Selenoprotein W is a small protein with a thioredoxin-like fold, and the target here is a version from a bilaterian animal. The site in question is mostly loops, with a few helical residues alongside, and it presents several charged side chains.

Target sequence: MGLQIHVVFCGSCGYKSKFLQLKKSLEVEFPGELEITGEGTQTRSGKFEVVTKDGKVLHSKENGEGFVDNDKLQKIVAWIQAALRK

The binder is an antibody Fv, made of a VH and a VL chain, and it starts as: VH: EVQLVESGGGLVQPGGSLRLSCAASGFTINKKFIDWVRQAPGKGLEWVGEITDDGDDGTTHYAESVKGRFTISRDDSKNSLYLQMNSLKTEDTAVYYCARLGPIIKGSEDPEYRKAPWGQGTTVTVSS VL: DIVMTQTPLSLSVTPGQPASISCKSSQSLVDSDGDSSLNWVLQKPGQSPQRLIYEASKRDSGVPDRFSGSGSGTDFTLKISRVEAEDVGVYYCMQLFTLITFGQGTKLEIK

Backbone model:
Amino acid sequence: MGLQIHVVFCGSCGYKSKFLQLKKSLEVEFPGELEITGEGTQTRSGKFEVVTKDGKVLHSKENGEGFVDNDKLQKIVAWIQAALRK
Amino acid sequence: EVQLVESGGGLVQPGGSLRLSCAASGFTINKKFIDWVRQAPGKGLEWVGEITDDGDDGTTHYAESVKGRFTISRDDSKNSLYLQMNSLKTEDTAVYYCARLGPIIKGSEDPEYRKAPWGQGTTVTVSS
Amino acid sequence: DIVMTQTPLSLSVTPGQPASISCKSSQSLVDSDGDSSLNWVLQKPGQSPQRLIYEASKRDSGVPDRFSGSGSGTDFTLKISRVEAEDVGVYYCMQLFTLITFGQGTKLEIK
Repeated sequence: MGLQIHVVFCGSCGYKSKFLQLKKSLEVEFPGELEITGEGTQTRSGKFEVVTKDGKVLHSKENGEGFVDNDKLQKIVAWIQAALRK
Repeated sequence: EVQLVESGGGLVQPGGSLRLSCAASGFTINKKFIDWVRQAPGKGLEWVGEITDDGDDGTTHYAESVKGRFTISRDDSKNSLYLQMNSLKTEDTAVYYCARLGPIIKGSEDPEYRKAPWGQGTTVTVSS
Repeated sequence: DIVMTQTPLSLSVTPGQPASISCKSSQSLVDSDGDSSLNWVLQKPGQSPQRLIYEASKRDSGVPDRFSGSGSGTDFTLKISRVEAEDVGVYYCMQLFTLITFGQGTKLEIK
């Protein structure tokens, strides 16, 4: 029942470990408040796209943001904090 | 300016080994997919393999014709990638290019990312 | 592996006349975003290859507008509305949907 976040990542590119790292970081920051799912593409997509269920884009490698480093993690965290607050 | 420059080509006997280098300038090599493509004399382009941009060791893929014999590696400190070619065959004779053939960034804010450079090529001849 | 088939393999064109090159893939190249993972590449005599078209129809920077790409899924076309002498070379389609494969190439000559 928590805030739903979905990550589409390039499975064939080796990005699963980056998805798992992001998932772990967000679950530590927001215990019990998130529902995080991932989808690994079989094709050579180069994707790492972090979106909410309702379509808000939190991060997009496809749009040039690269992987989620610490600065980008903090942006995602800030957005989630605001979203959970109401 | 975004550039790729190959080196290390030469003449080698069948069964021998050779290492090609691809030096990148104007961008950081581990931020992009880099591909090797070859062209045998008088023939078309043939994809050889790639290394992805995942920040660790990079994930590699190979054409079936070279799998098990060729290895791509990357040295981030030298902004270079390498093609180690082992158990060479006469049909491996070609000009070898490195190129950025990676996925297209659809809304990138980084203007250099839209470029698709190819190197000038380095010639490998496998002959008795 | 995805097989890319080009036709014709060679063509000879009077300057100022149009040219058309067909490329067919053995399976759909449409990605999850609805774009086709198909590029056109030109290798001029004595030069390295260069990208002309990406995502089936998008011209690279500096490519004249007389070049146009069209098609989706499995059938793709490169058209040159008015061929010029500088357009000679070998044109390849290439898929990058899964791994990378090239078509056989189409040699364009001026007659």

Numbering runs sequentially along each chain and follows no antibody scheme. Binder residues carry the prefix VH or VL, and unprefixed residues belong to the target. The site's helical part includes Ser12, Cys13, Tyr15 and Lys18, while its loops supply Gly14, Gln42 through Lys47, Lys61 through Gly64, and Phe67. All structures and outcomes here come from computer predictions assessed at the interface, and none is measured.

## Round 1: VH position 50

What does reversing a charge in CDR-H2 do, with VH Glu50→Lys?

Result: Predicted affinity falls sharply, and the starting design stays. The glutamate forms a salt bridge with Arg44. Lysine would remove that attraction and set one positive charge beside another, which probably explains why the variant cannot be placed reliably on the target.

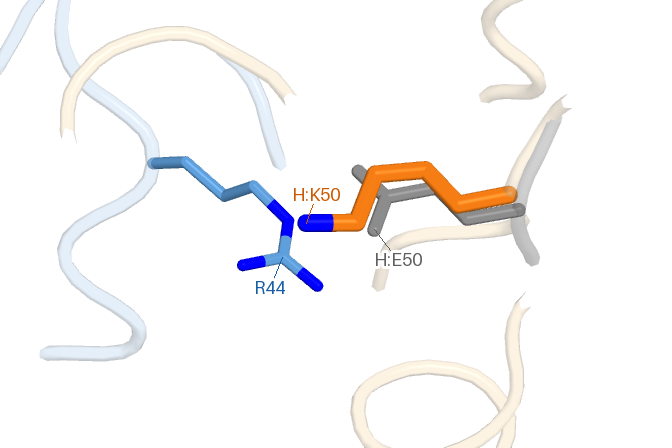
VH Glu50→Lys laid onto the earlier design's pose near Arg44, with the old side chain gray, the new one orange and the target blue. Only one of the repeated predictions is pictured each time, with dashes for its possible hydrogen bonds; the discussion ignores those that don't recur across predictions.

## Round 2: VH position 104

How does CDR-H3 respond to VH Ile104→Pro?

Result: The variant ranks far higher and becomes the best design so far. Isoleucine has no consistent contact with the target, and proline only grazes Arg44 and Ser45. Elsewhere, VH Asp53 comes to rest against Phe67, and the backbone of VH Gly102 gains a hydrogen bond to Arg44. Because proline restricts the backbone, it may help mainly by holding the loop in a suitable shape.

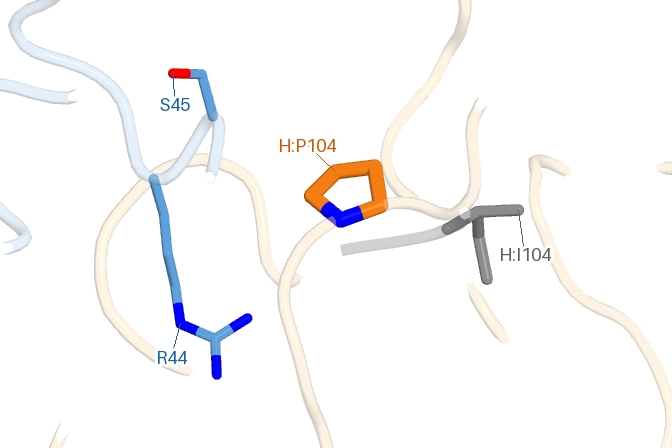
VH Ile104→Pro with the target's Arg44 and Ser45.

## Round 3: VL position 33

Does the length of an acidic side chain matter in CDR-L1, as in VL Asp33→Glu?

Result: Computed binding goes down, so aspartate stays. Either acid makes a salt bridge with Lys47 while lying near the like-charged Glu62, and the variant even adds a contact between VH Phe33 and Tyr15. These contacts do not explain the loss.

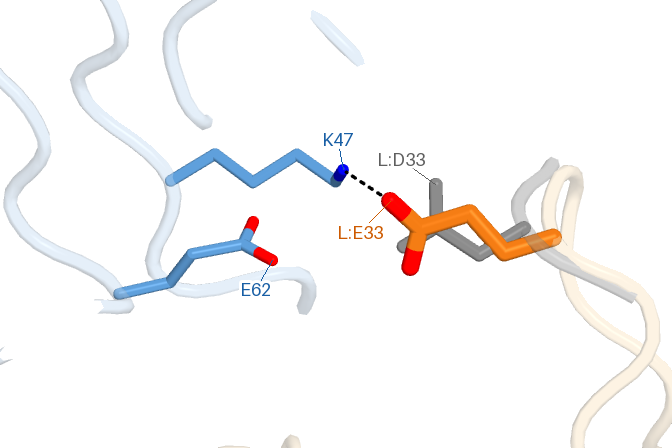
VL Asp33→Glu with the target's Lys47 and Glu62.

## Round 4: VH position 52

What happens when VH Thr52→Asp adds an acid to CDR-H2?

Result: The design ranks far lower, and the edit is dropped. Threonine lies against Cys13 and hydrogen-bonds to its backbone, whereas the variant has no dependable predicted arrangement. Aspartate lacks both the hydroxyl and the methyl group, and its charge may be costly so close to the target's backbone.

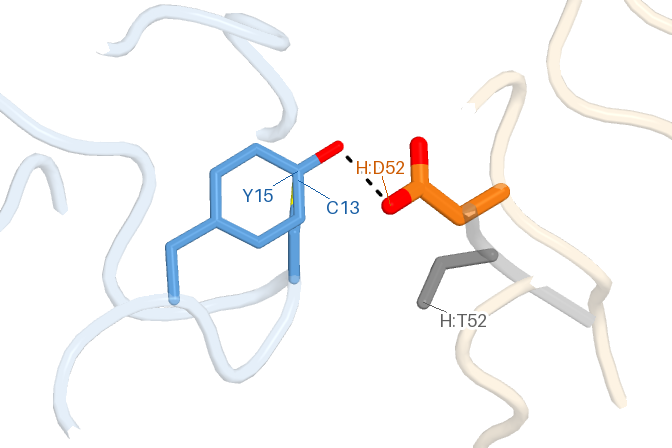
VH Thr52→Asp with the target's Cys13 and Tyr15.

## Round 5: VH position 55 and VL position 100

What comes of a glutamine in each chain, VH Gly55→Gln / VL Ile100→Gln?

Result: Predicted affinity falls steeply, and neither edit is kept. The CDR-H2 glycine just brushes Lys18, and the CDR-L3 isoleucine rests against Arg44. After the edits, the modelled complex is too uncertain to read. Losing glycine's backbone freedom or the nonpolar support for Arg44 could be responsible, but the two cannot be separated.

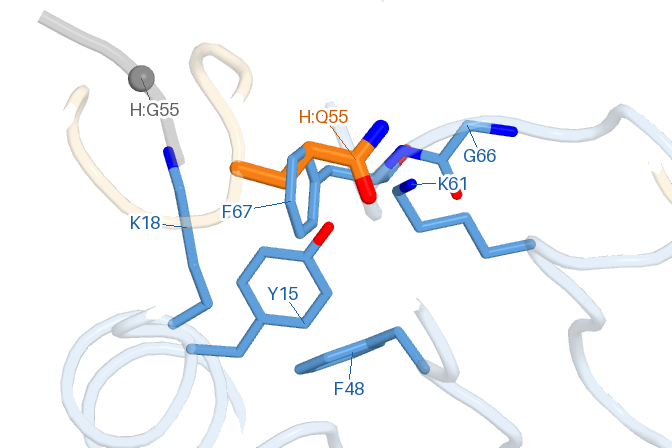
VH Gly55→Gln laid onto the earlier design's pose, with target residues including Tyr15, Lys18 and Phe67.

## Round 6: VH positions 53 and 106

How does the design fare with VH Asp53→Gln / VH Lys106→His?

Result: Computed binding goes down a long way, and both edits are set aside. The CDR-H2 aspartate hydrogen-bonds to Tyr15, pairs with Lys61 and touches Phe67, while the CDR-H3 lysine lies along Glu62. No trustworthy placement emerges for the variant. Neutral glutamine cannot keep the salt bridge, though the histidine may share the blame.

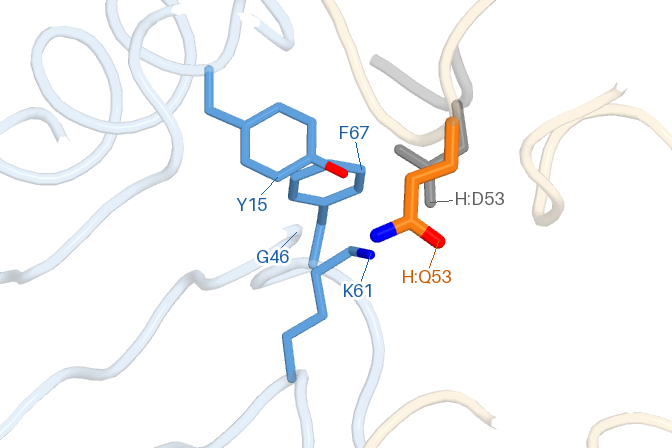
VH Asp53→Gln laid onto the earlier design's pose near Tyr15, Gly46, Lys61 and Phe67.

## Round 7: VH positions 53 and 102

What if one loop loses an acid and another gains one, through VH Asp53→His / VH Gly102→Asp?

Result: This pair ranks far lower and is discarded. Histidine removes the negative charge facing Lys61, and the new aspartate may crowd CDR-H3 where the glycine's backbone bonds to Arg44. The variant's position on the target is unresolved, and neither edit can be singled out.

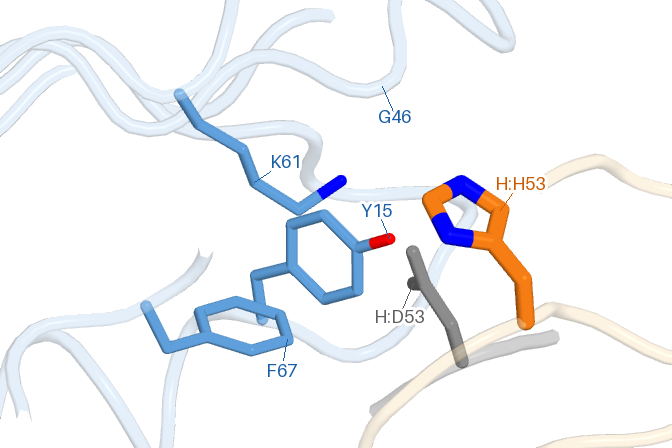
VH Asp53→His with the target's Tyr15, Gly46, Lys61 and Phe67.

## Round 8: VH position 35

Where does VH Asp35→Tyr, in CDR-H1, leave the design?

Result: There is a large fall in predicted affinity, so aspartate remains. In the best design so far it forms a salt bridge with Arg44, as VH Glu50 does. Tyrosine is uncharged and much bulkier, so it plausibly costs both attraction and room, although its own contacts cannot be modelled with confidence.

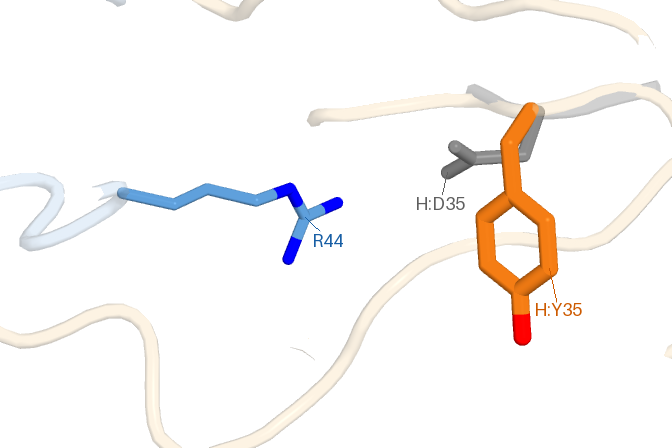
VH Asp35→Tyr laid onto the earlier design's pose near Arg44.

## Round 9: VL position 96

What does exchanging nonpolar side chains in CDR-L3 do, with VL Leu96→Met?

Result: The ranking is essentially unchanged, and leucine stays. Both side chains make only glancing contact with Arg44, so the swap seems to offer the arginine nothing new. An added contact between VH Asp54 and Gly14 brings no evident benefit.

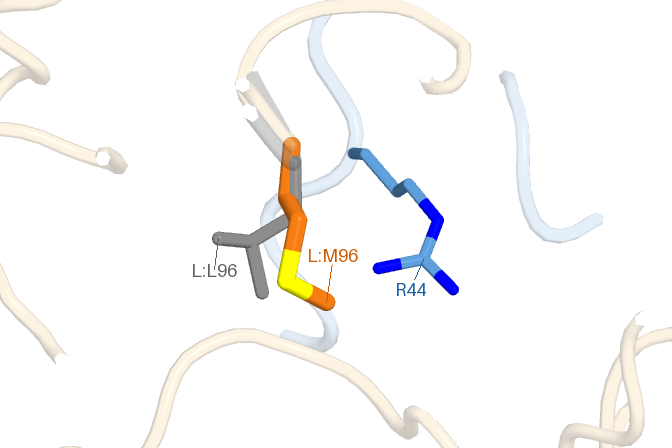
VL Leu96→Met with the target's Arg44.

## Round 10: VH position 113

What follows when VH Tyr113→Thr takes an aromatic ring out of CDR-H3?

Result: Computed binding holds about level, and the edit is not carried forward. Tyrosine only skims Lys61, and threonine makes no lasting contact, while VL Thr98 now meets Thr43. The ring appears to contribute little to the interface.

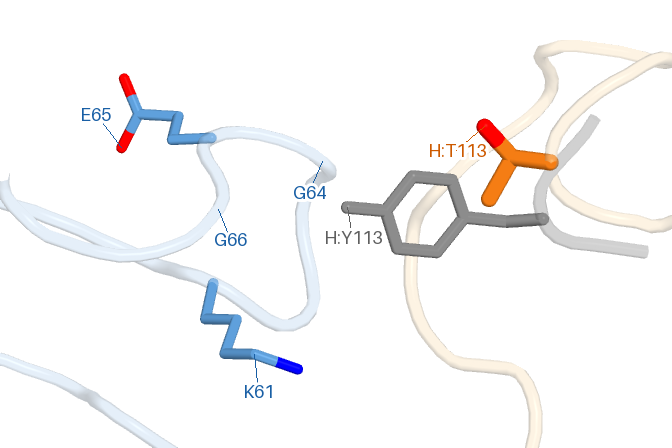
VH Tyr113→Thr with the target's Lys61, Gly64, Glu65 and Gly66.

## Round 11: VL position 33

How does a ring compare with an acid in VL Asp33→Tyr?

Result: The variant ranks far lower and is dropped. Tyrosine lies against Lys47 and Glu62 and hydrogen-bonds to both, but the salt bridge to Lys47 is gone, as is the contact of VH Asp53 with Phe67. The charge pair seems to be worth more than the new contacts, even with the repulsion from Glu62 relieved.

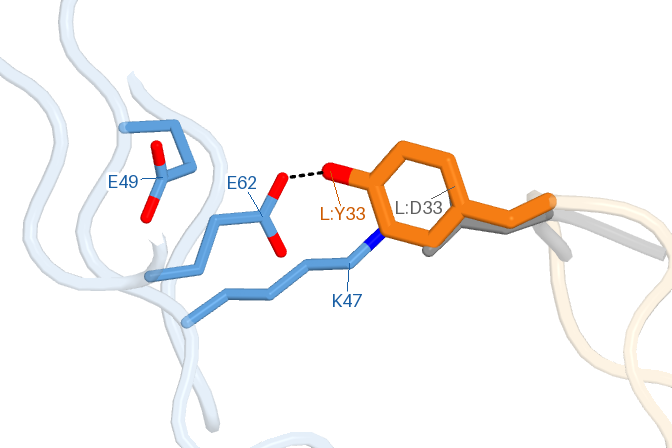
VL Asp33→Tyr with the target's Lys47, Glu49 and Glu62.

## Round 12: VH position 52

What about a side chain of nearly the same shape, VH Thr52→Val?

Result: Predicted affinity falls heavily, and threonine is retained. Valine puts a methyl group where threonine has its hydroxyl, so it cannot make the side-chain hydrogen bond to the Cys13 backbone. The variant yields no reliable complex, but the close match in shape points to that hydroxyl as the important part.

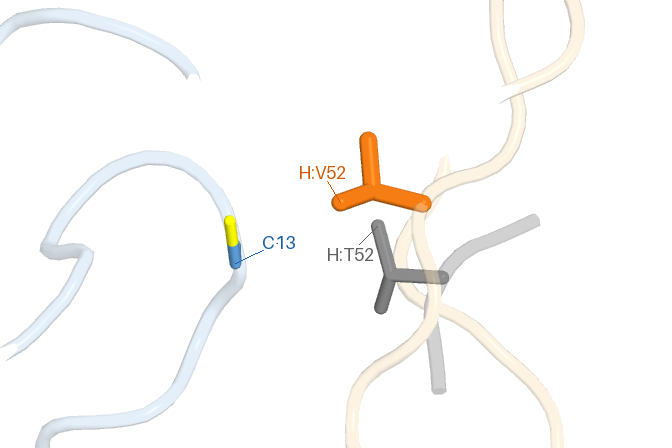
VH Thr52→Val with the target's Cys13.

## Round 13: VH position 104

How does alanine compare with proline in VH Pro104→Ala?

Result: Computed binding goes down, and proline keeps its place. Alanine still grazes Ser45 but no longer reaches Arg44. VH Asp35 loses its salt bridge to Arg44, VH Asp53 leaves Phe67, and VH Asp54 trades contact with Tyr15 for a salt bridge to Lys18. Such scattered changes fit the idea that proline helps set how the whole binder sits.

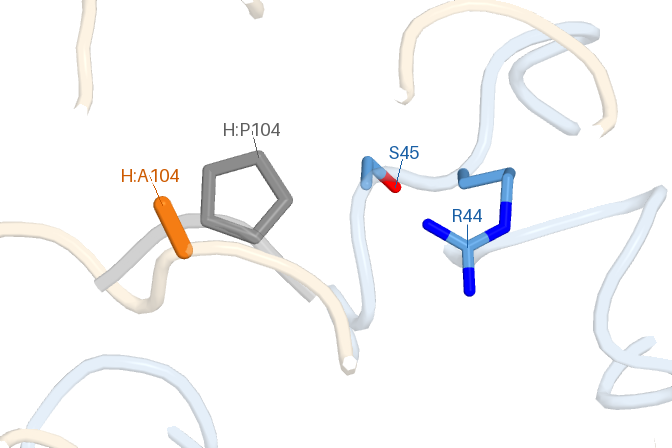
VH Pro104→Ala with the target's Arg44 and Ser45.

## Round 14: VL position 33

What does a nonpolar side chain do in CDR-L1, with VL Asp33→Leu?

Result: It ranks far below the best design so far and is not kept. Leucine branches much as aspartate does, but offers Lys47 neither a charge nor a hydrogen bond. That is a likely cause, although the prediction leaves the variant's placement in doubt.

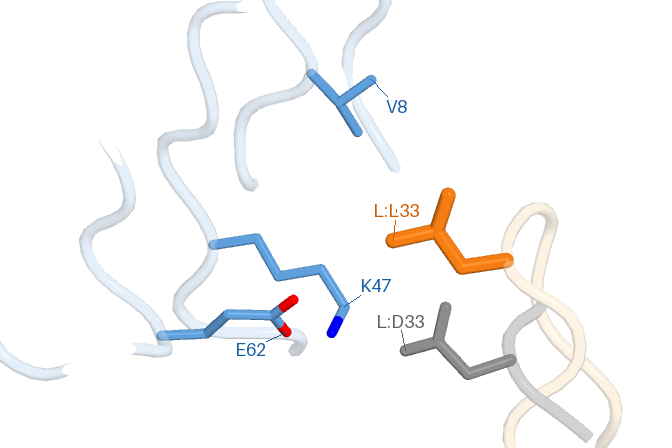
VL Asp33→Leu with the target's Val8, Lys47 and Glu62.

## Round 15: VH position 53

What is the effect of VH Asp53→Thr, made on its own?

Result: Predicted affinity falls by a wide margin, so aspartate stays. Threonine might still hydrogen-bond to Tyr15, but it cannot form a salt bridge with Lys61, and no clear binding arrangement is predicted. This edit shows that the position matters by itself, probably through its charge.

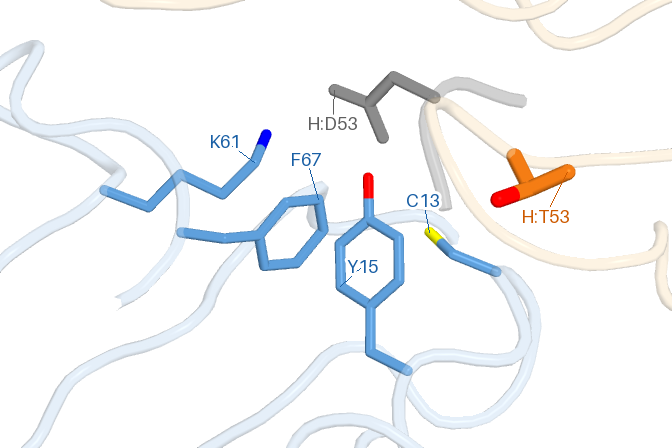
VH Asp53→Thr with the target's Cys13, Tyr15, Lys61 and Phe67.

## Round 16: VH position 32 and VL position 97

What comes of a tyrosine in each chain, VH Lys32→Tyr / VL Phe97→Tyr?

Result: Computed binding goes up, and both edits are carried forward. Neither residue at the CDR-H1 position holds a consistent target contact. In CDR-L3, tyrosine keeps phenylalanine's contact with Thr43 and its backbone hydrogen bond to Arg44.

Elsewhere, VH Asp53 settles against Tyr15, and VH Lys106 and VH Gly107 gain backbone-to-backbone hydrogen bonds with Glu62, while VH Gly102 loses its bond to Arg44. The benefit may come from a shift in the loops, and neither edit can take the credit alone.

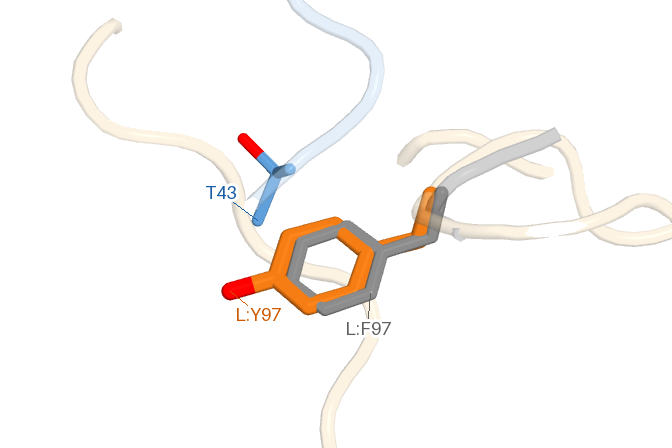
VL Phe97→Tyr with the target's Thr43.

## Round 17: VL position 96

What happens when VL Leu96→Glu puts a charge into CDR-L3?

Result: Predicted affinity rises, making this the best design so far. Where leucine only brushes Arg44, glutamate presses against it and forms a salt bridge. Since methionine makes no real difference here, the negative charge is the likely source of the gain.

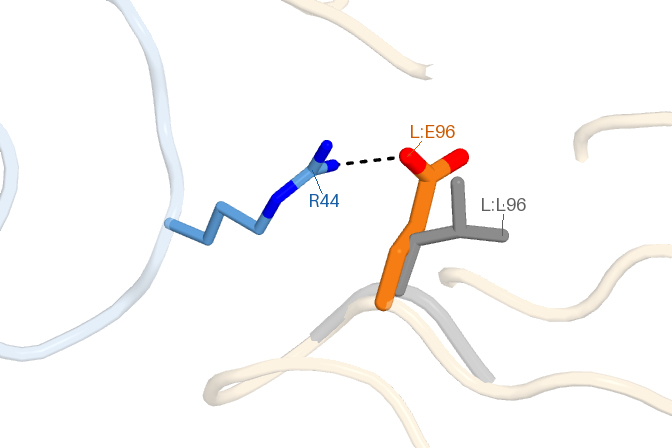
VL Leu96→Glu with the target's Arg44.

## Round 18: VH position 52

How does a hydroxyl on a larger side chain fare, in VH Thr52→Tyr?

Result: The variant ranks far lower, and threonine stays. Tyrosine still touches Cys13 but makes no hydrogen bond to its backbone, and VH Thr59 loses its own bond to that backbone too. The ring probably carries the hydroxyl too far out and disturbs the neighbouring fit.

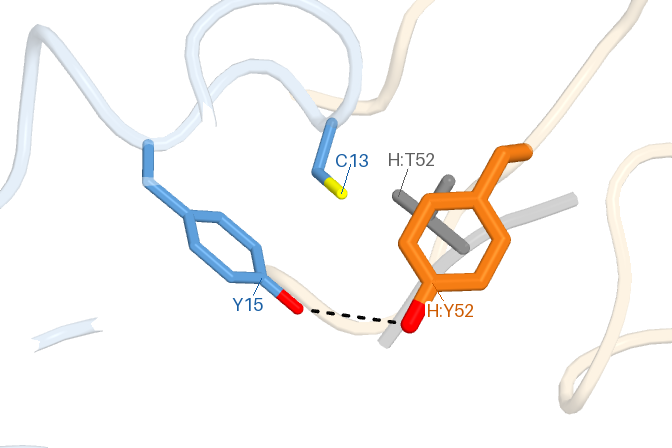
VH Thr52→Tyr with the target's Cys13 and Tyr15.

## The design and its target

The best design overall comes from round 17. It carries VH Lys32→Tyr / VH Ile104→Pro / VL Leu96→Glu / VL Phe97→Tyr, ranks far higher than the start, and has a confidently predicted interface.

Final sequence: VH: EVQLVESGGGLVQPGGSLRLSCAASGFTINKYFIDWVRQAPGKGLEWVGEITDDGDDGTTHYAESVKGRFTISRDDSKNSLYLQMNSLKTEDTAVYYCARLGPPIKGSEDPEYRKAPWGQGTTVTVSS VL: DIVMTQTPLSLSVTPGQPASISCKSSQSLVDSDGDSSLNWVLQKPGQSPQRLIYEASKRDSGVPDRFSGSGSGTDFTLKISRVEAEDVGVYYCMQEYTLITFGQGTKLEIK

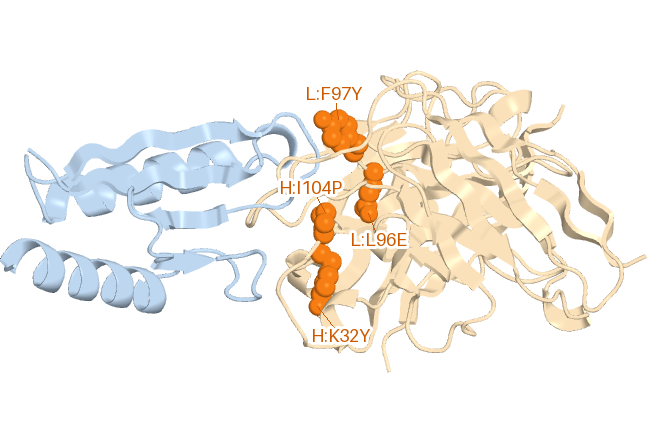
The whole final complex, with the target pale blue, the binder pale orange and the side chains that differ from the start as orange spheres.

What, then, does this target want from a binder? The predictions favor acids facing its positive charges. Around Arg44, that means glutamate at VH 50 and VL 96, with VH Phe33 and VL Ile100 lying against the arginine. Aspartate is also preferred to tyrosine at VH 35, although its salt bridge is not seen in every model. Aspartate at VH 53 serves Lys61 and Tyr15, and aspartate at VL 33 serves Lys47, where even glutamate ranks lower.

Against the Cys13 backbone, the predictions favor a small side chain with a hydroxyl, threonine at VH 52. In CDR-H3 they favor proline at VH 104, probably for loop shape. The tyrosines at VH 32 and VL 97 are supported only as a pair, and VH 113 tolerates the loss of its ring.

The changes to avoid, by these predictions, are a positive charge beside Arg44, neutral replacements for the acids that form salt bridges, and a charged, nonpolar or bulky side chain at VH 52.